Side-chain requirements of a nanobody against an actinomycete cupin domain protein

The site on this cupin domain protein from Actinomycetes posed a mixed chemical problem: a binder had to accommodate charged side chains, aromatic rings and exposed backbone across neighboring loops and strands. All structures and binding outcomes below were computed, with no experimental measurement behind them.

Target sequence: MTTWVLSGDDGRNGLTVARIRVVRPASRRPEDQRVHPGRDWFTVLSGTIELLLGEREVLVHEGEAASFSTMTPHAFGARGGPAEVIAVFDPDGERNHVDA

Starting nanobody sequence: QVQLQESGGGLVQAGGSLRLSCAASGSISSIDVNGWYRQAPGKQRELVAVIHRGSAYYADSVKGRFTISRDNAKNTVYLQMDSLRPEDTAVYYCNAANIFNYDENYWGQGTQVTVSS

Predicted complex (target, then binder):
């Protein structure tokens, strides 16, 4: 997968914004899932994303969006061909958030 | 391609301290998440600590005793382990990854930590 970081160091608030081109399915191995503090959000510009959240799978289609805590084991990959997303990562999202 | 090498494990008395190091080499410019995991015999690998851009999270079992840190100049991640207990005995693995690129996920070979009473 290829990532173009859009926010740069001159961005405010510590958010990371990236355009991501995804060409492979998500790995099904649990050790390939990420865990780190924060919250991620993405919207699908084209294609379909398979979002893995531990053992759960969510399909996110073109024009749809998803948001999740990055402390949940997670990964995403393309389903049925290449996909592109805009992703936003907030490193403070979990520290400033109280579970409702 | 990234290579990770742990060091600093060994045998220590309960109440003692160790510092683990994880040196990274290769194509490291995209690495922005670092972690330490551990696996005791007969148990699943568990998260110990993780750091991203200076923000750290610790498992409840180690909070207040362990500190993760990163030295960007040396491309090295540390786990300072204080007030060690016998239940901390495990193989410790370092992990390096990118927050968005799931093709970027690397593991070290592990270093043994043994805490005797």
């Amino acid at each position: 997968m290829t990532t173009w970081v859009l926010s740069g160091d001159d961005g405010r608030n510590g958010l990371t914004v990236a355009r991501i081109r995804v060409v492979r399915p998500a790995s099904r191995r649990p050790e390939d899932q990420r865990v780190h503090p924060g919250r991620d959000w993405f919207t699908v510009l084209s294609g379909t994303i398979e979002l893995l959240l531990g053992e759960r799978e969510v399909l996110v289609h073109e024009g749809e969006a998803a948001s999740f805590s990055t402390m949940t084991p997670h990964a995403f990959g393309a389903r049925g061909g290449p996909a592109e997303v805009i992703a936003v990562f907030d490193p403070d999202g979990e520290r400033n958030h109280v579970d409702a | 391609q990234v290579q990770l090498q742990e060091s600093g494990g060994g045998l220590v008395q309960a109440g003692g301290s160790l510092r683990l190091s994880c040196a990274a080499s290769g194509s490291i410019s995209s690495i922005d998440v670092n972690g330490w995991y551990r696996q005791a015999p007969g148990k699943q690998r568990e998260l110990v600590a993780v750091i991203h851009r200076g923000s750290a999270y610790y498992a409840d079992s180690v909070k207040g005793r362990f500190t993760i840190s990163r030295d960007n100049a040396k491309n090295t991640v540390y786990l300072q382990m204080d007030s060690l207990r016998p239940e901390d005995t495990a193989v410790y693995y370092c992990n390096a990854a990118n927050i968005f690129n799931y093709d970027e996920n690397y593991w070290g070979q592990g270093t043994q930590v043994t805490v005797s009473s």

Numbering is sequential along each chain, rather than by an antibody scheme. Each design carried one binder mutation and was compared with the incumbent, the best design up to that point.

With the starting nanobody as the incumbent, Glu104Ala in CDR3 kept predicted affinity near baseline. Glu104 had hydrogen-bonded to target Arg34 through its backbone, whereas alanine only grazed that residue. The acidic side chain appeared dispensable, and the incumbent stayed.

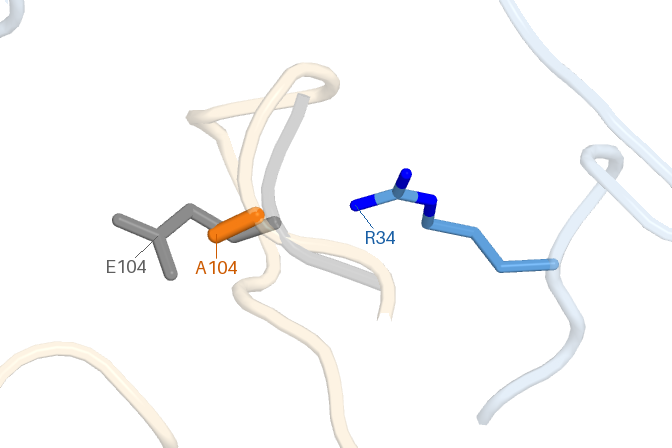
Glu104Ala near target Arg34, with the old side chain in gray, the new one in orange and target residues in blue. These views use one predicted model apiece and draw its polar contacts as dashes; only those that persist from model to model count as bonds in the text.

Ser55Tyr in CDR2 gave a design modelled to bind about as tightly as the incumbent, which was retained. Serine had scarcely reached target Pro37, while tyrosine lay against Pro37, Pro91, Asp92 and Arg95. Broader contact alone brought no evident benefit.

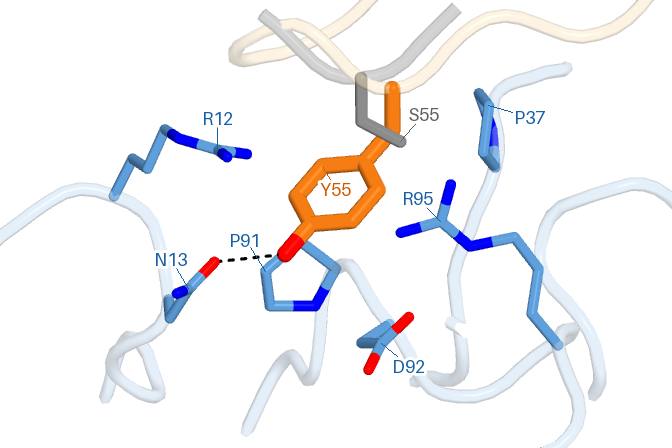
Ser55Tyr with target Pro37, Pro91, Asp92 and Arg95.

When introduced into CDR1, Val33Gly severely impaired predicted binding. Valine had rested against target His36, and glycine made no lasting contact. Binder Ala97 and Asn105 also lost interactions, suggesting that valine helped support CDR3.

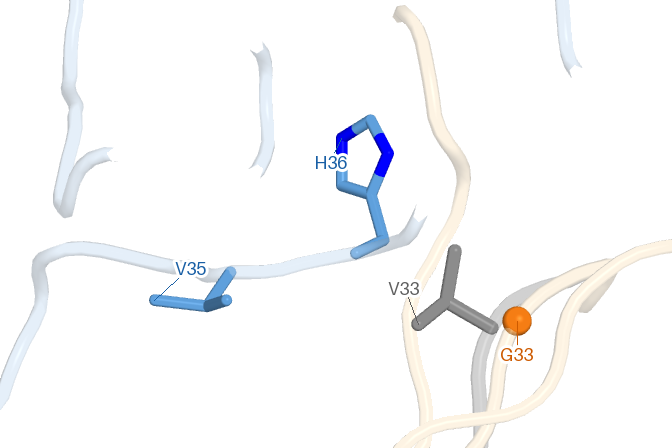
Val33Gly with target Val35 and His36.

Given Ala97Asp in CDR3, the design was expected to fall short of the incumbent. Like alanine, aspartate contacted target Arg34, but it formed no salt bridge, and the backbone of binder Asn101 lost its hydrogen bond to that arginine. Confining an unpaired carboxylate was probably costly.

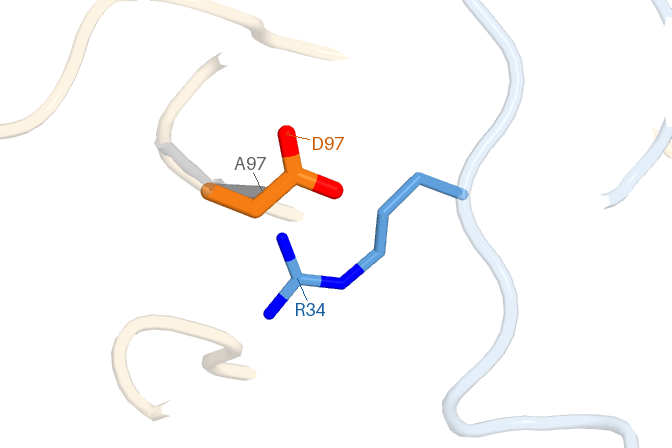
Ala97Asp with target Arg34.

With Ile99Leu in CDR3, the modelled association deteriorated. Isoleucine had touched both His36 and Phe89 of the target, whereas leucine kept only Phe89. As the two are isomers, the position of the branch seemed to matter.

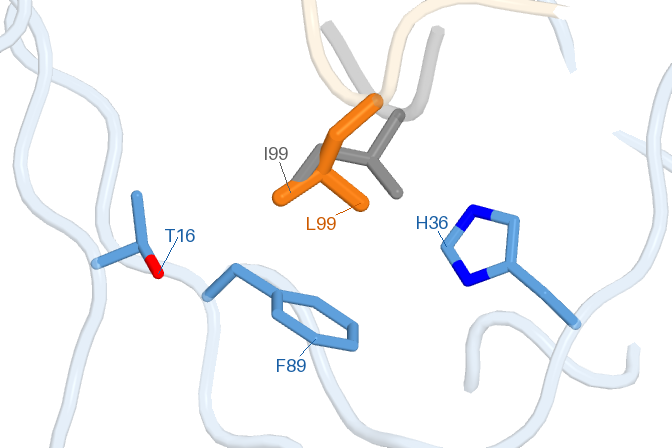
Ile99Leu with target Thr16, His36 and Phe89.

Relative to the incumbent, Asp103Ser in CDR3 lowered predicted affinity. Aspartate had formed a salt bridge with target Arg24 and a hydrogen bond to the backbone of Met1. The shorter, neutral serine made neither and merely brushed Arg34.

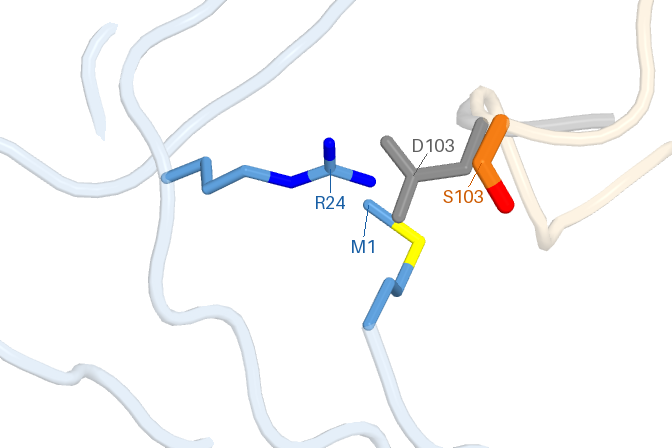
Asp103Ser with target Met1 and Arg24.

Val33Thr produced a looser binder than the incumbent in the calculations. Threonine resembles valine in shape but replaces a methyl with a hydroxyl, and it did not maintain the contact with target His36. Together with the glycine result, this suggested a need for nonpolar bulk.

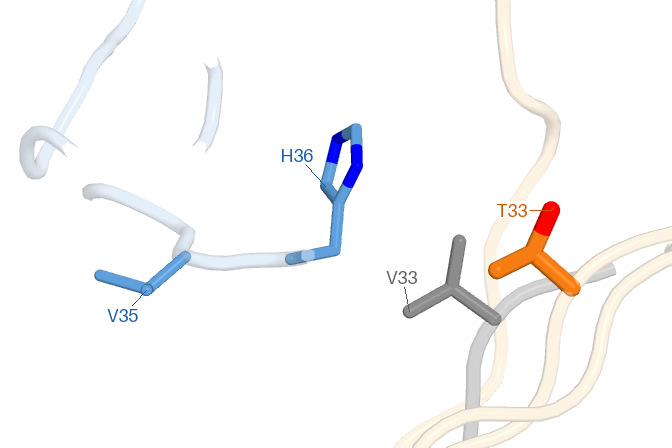
Val33Thr with target Val35 and His36.

Introducing Asp103Asn weakened computed binding. Asparagine preserved the size of aspartate, yet lost the salt bridge and hydrogen bond and only skimmed target Met1, Arg24 and Arg34. The missing charge was the likely cause.

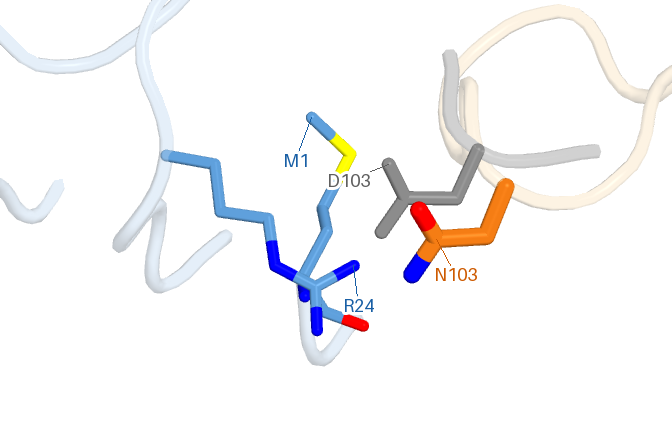
Asp103Asn with target Met1 and Arg24.

With Asn105Glu in CDR3, the design was expected to fall far below the incumbent. Asparagine had hydrogen-bonded to the backbone of target Glu31 and leaned on Arg34, while glutamate retained only a faint contact with Arg34. A carboxylate cannot donate a hydrogen bond and may have been repelled by target Glu31 and Asp32.

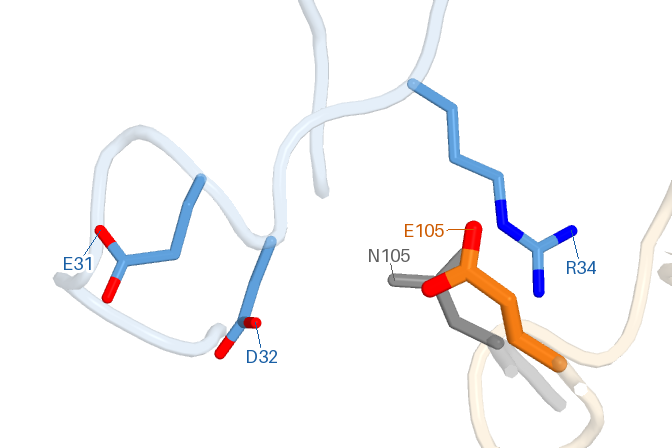
Asn105Glu with target Glu31, Asp32 and Arg34.

Asp103Gly made the predicted association deteriorate. Glycine gave up the bonds to target Met1 and Arg24 and found no steady replacement. Every neutral substitute tried here had therefore fared worse, consistent with a preference for an acid.

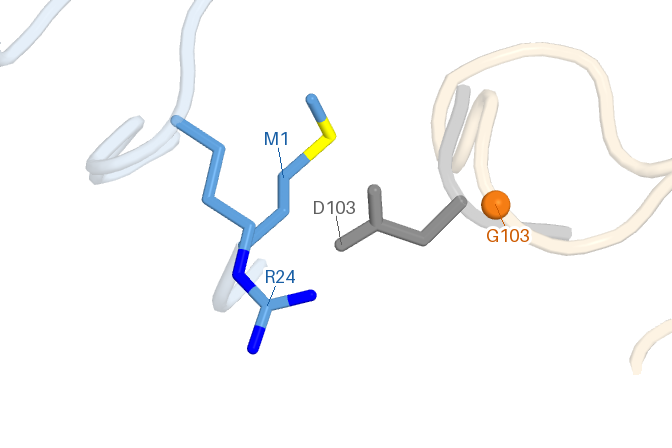
Asp103Gly with target Met1 and Arg24.

Tyr102His in CDR3 left predicted affinity near baseline, and the starting nanobody remained the incumbent. Histidine kept tyrosine's backbone hydrogen bond to target Arg34 and its packing against Arg34, His74, Ala75 and Phe76. It lost Met1 but hydrogen-bonded to the Phe76 backbone, perhaps offsetting that loss and others nearby in CDR3.

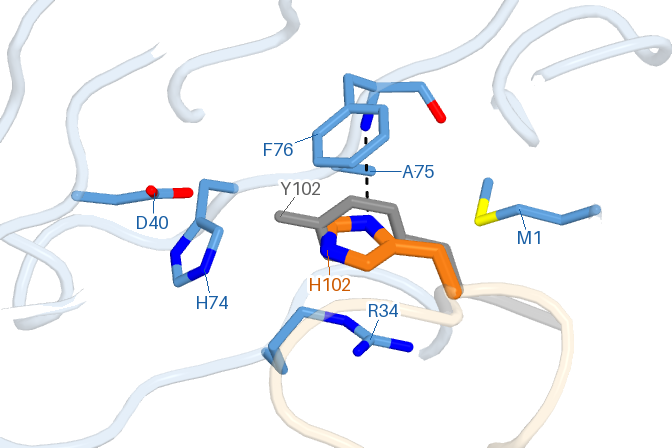
Tyr102His with target Met1, Arg34, His74, Ala75 and Phe76.

Ser55Arg yielded a design modelled to bind more tightly, and it became the incumbent. Where serine had hardly met target Pro37, arginine lay along Pro37 and Pro91 and formed a salt bridge with Asp92. Tyrosine had reached the same residues without benefit, so charge pairing probably explained the gain.

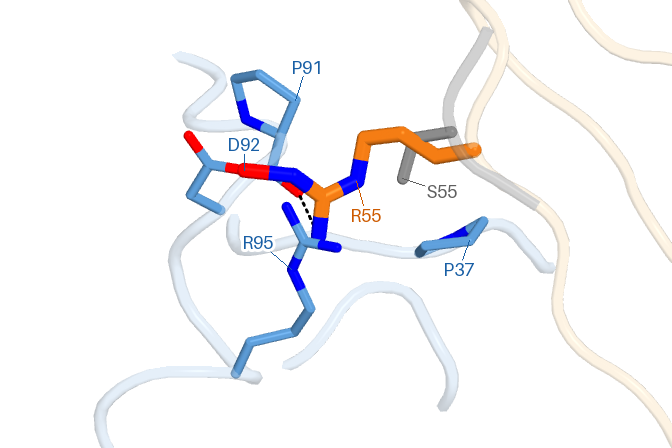
Ser55Arg with target Pro37, Pro91, Asp92 and Arg95.

When added to the Arg55 incumbent, Ala97Trp improved predicted binding and was carried forward. Alanine had contacted only target Arg34, whereas the indole spanned Arg34 and His36. Nearby contacts rearranged, with binder Phe100 gaining a backbone hydrogen bond to target Thr3 and binder Asn98 losing one to Arg34. A broad aromatic face apparently suited these flat side chains better than either alanine or aspartate.

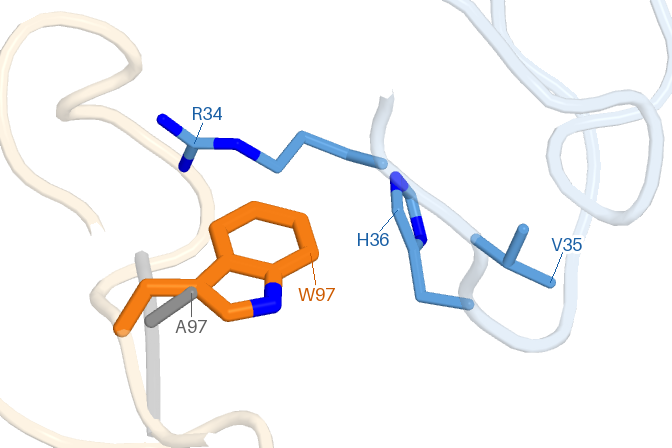
Ala97Trp with target Arg34, Val35 and His36.

Given Phe100Ala in CDR3, the design was expected to bind less well than the incumbent, which now held Arg55 and Trp97. The backbone hydrogen bond to target Thr3 survived, but the ring's packing against Thr3 and Thr16 did not. Binder Asp103 regained a salt bridge to Arg24 that the incumbent lacked, evidently without making up the loss.

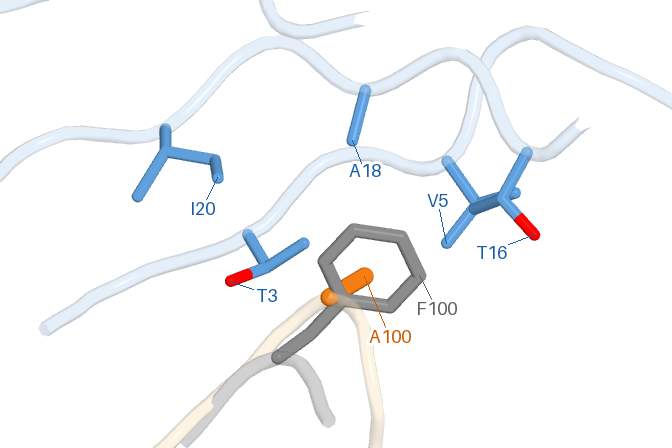
Phe100Ala with target Thr3, Val5, Thr16, Ala18 and Ile20.

With His52Phe in CDR2, the modelled association deteriorated sharply. Phenylalanine kept histidine's contact with target Phe89 and added Pro91, but binder Val50, Arg53 and Arg55 each lost packing. The larger, nonpolar ring may have disturbed its neighbors.

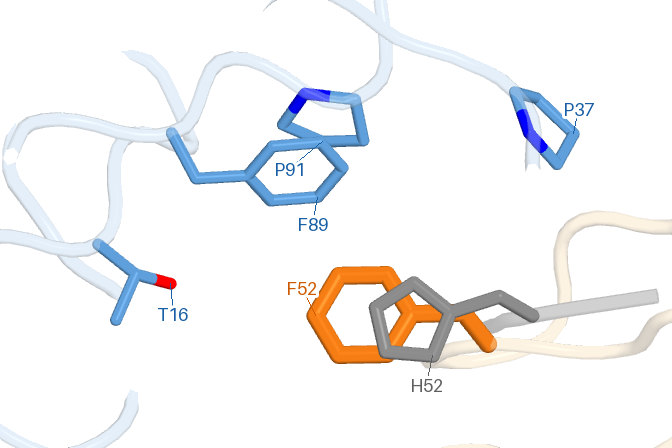
His52Phe with target Thr16, Pro37, Phe89 and Pro91.

Against the same incumbent, Val50Phe in CDR2 greatly lowered predicted affinity. Valine had fitted against target Val35, His36, Pro37 and Met71. Phenylalanine contacted His36, Pro37 and Phe89 instead, the binder shifted on the target, and its Arg53 and Arg55 lost contacts. The ring was probably too large for the space.

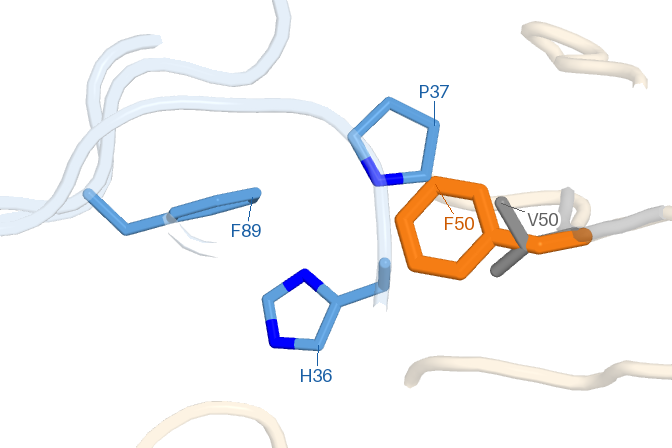
Val50Phe with target His36, Pro37 and Phe89, with the old binder overlaid on the new pose.

Arg53Gln in CDR2 gave a much looser binder in the calculations. Arginine had hydrogen-bonded to target Thr16 and the Gly11 backbone while lying against Gly11 and Arg12. Glutamine only glanced off Pro91, presumably lacking the reach and hydrogen-bonding capacity of arginine.

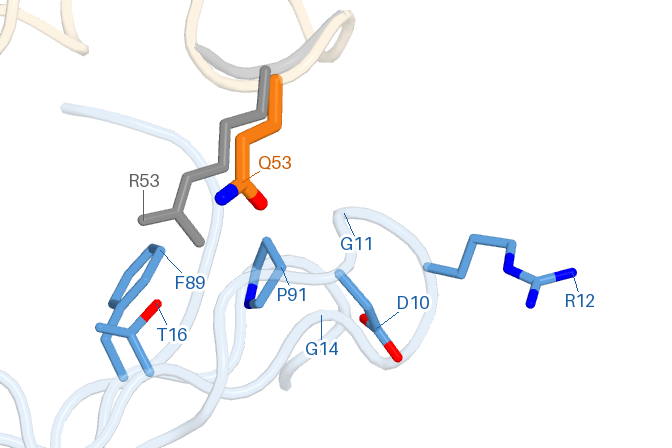
Arg53Gln with target Gly11, Arg12, Gly14, Thr16 and Pro91.

Introducing His52Ile impaired predicted binding. Isoleucine retained target Phe89 and added Pro37, but binder Val50 lost Pro37 and Met71, and binder Arg53 lost its hydrogen bond to Gly11. Both nonpolar replacements had thus gained contact locally while their neighbors lost it, suggesting that histidine better suited the arrangement of CDR2.

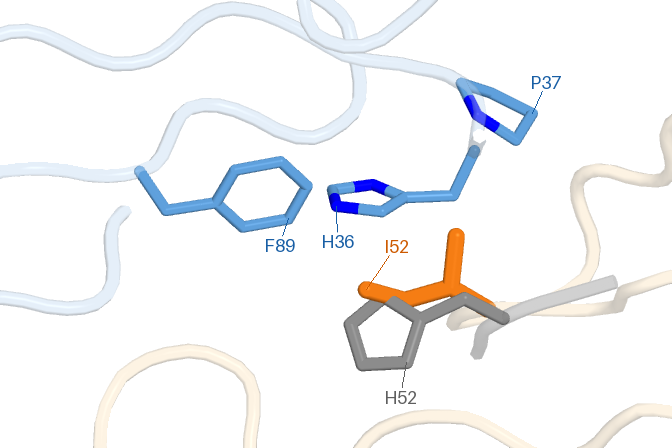
His52Ile with target His36, Pro37 and Phe89.

Given Asn98Ser in CDR3, the design was expected to surpass the incumbent, and it was adopted. Neither side chain held a steady contact with the target. Binder Val33 recovered its packing against target His36, and binder Arg53 lost its packing against Gly11. These changes did not clearly explain the gain, which may have arisen indirectly through loop shape.

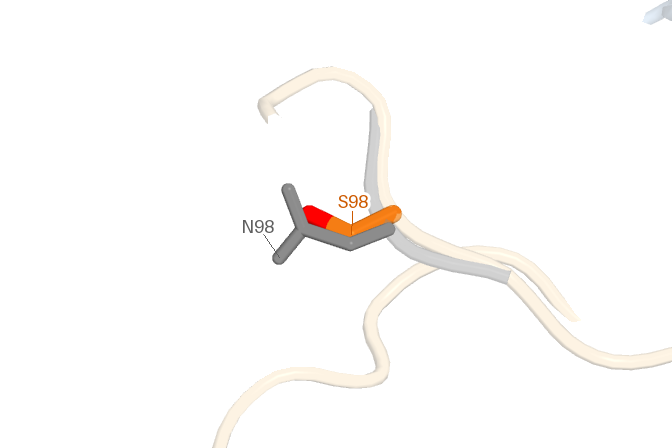
Asn98Ser, with no target residue close enough to be drawn.

The best design overall combined Ser55Arg, Ala97Trp and Asn98Ser. It was predicted to bind far better than the starting nanobody, and its interface was modelled with confidence.

Final nanobody sequence: QVQLQESGGGLVQAGGSLRLSCAASGSISSIDVNGWYRQAPGKQRELVAVIHRGRAYYADSVKGRFTISRDNAKNTVYLQMDSLRPEDTAVYYCNAWSIFNYDENYWGQGTQVTVSS

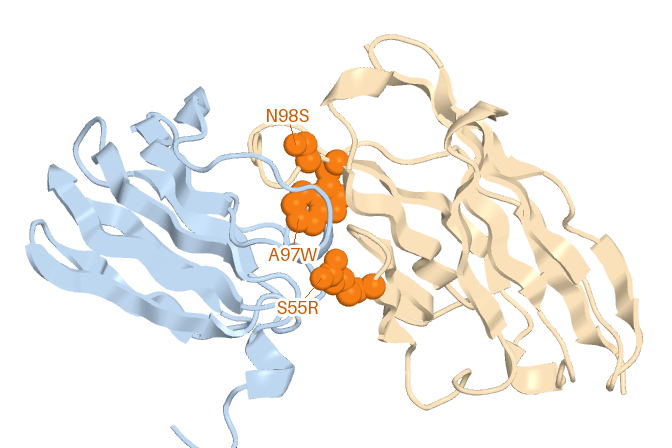
The final complex, with the target in pale blue, the binder in pale orange and the side chains that differ from the start as orange spheres.

The predictions favored close shape matching around target Arg34, His36, Pro37 and Phe89. In the binder, this meant valine at 33 and 50, histidine at 52, isoleucine at 99 and a large aromatic residue at 97. A ring at 100 covered target Thr3 and Thr16, and either tyrosine or histidine at 102 fitted against target His74 and Phe76. Serine was preferred to asparagine at 98, while the side chain at 104 mattered little.

Among the polar contacts, the predictions favored binder Arg53 reaching target Thr16, Arg55 pairing with target Asp92, and the neutral amide of Asn105 meeting the backbone of target Glu31. Aspartate was preferred at 103, although that was tested only in the starting nanobody and the final model retained its bond to target Met1 without the Arg24 salt bridge. The changes to avoid were acids at 97 or 105, a smaller or more polar residue at 33, extra bulk at 50, nonpolar replacements at 52, leucine at 99, and shortening at 53 or 100.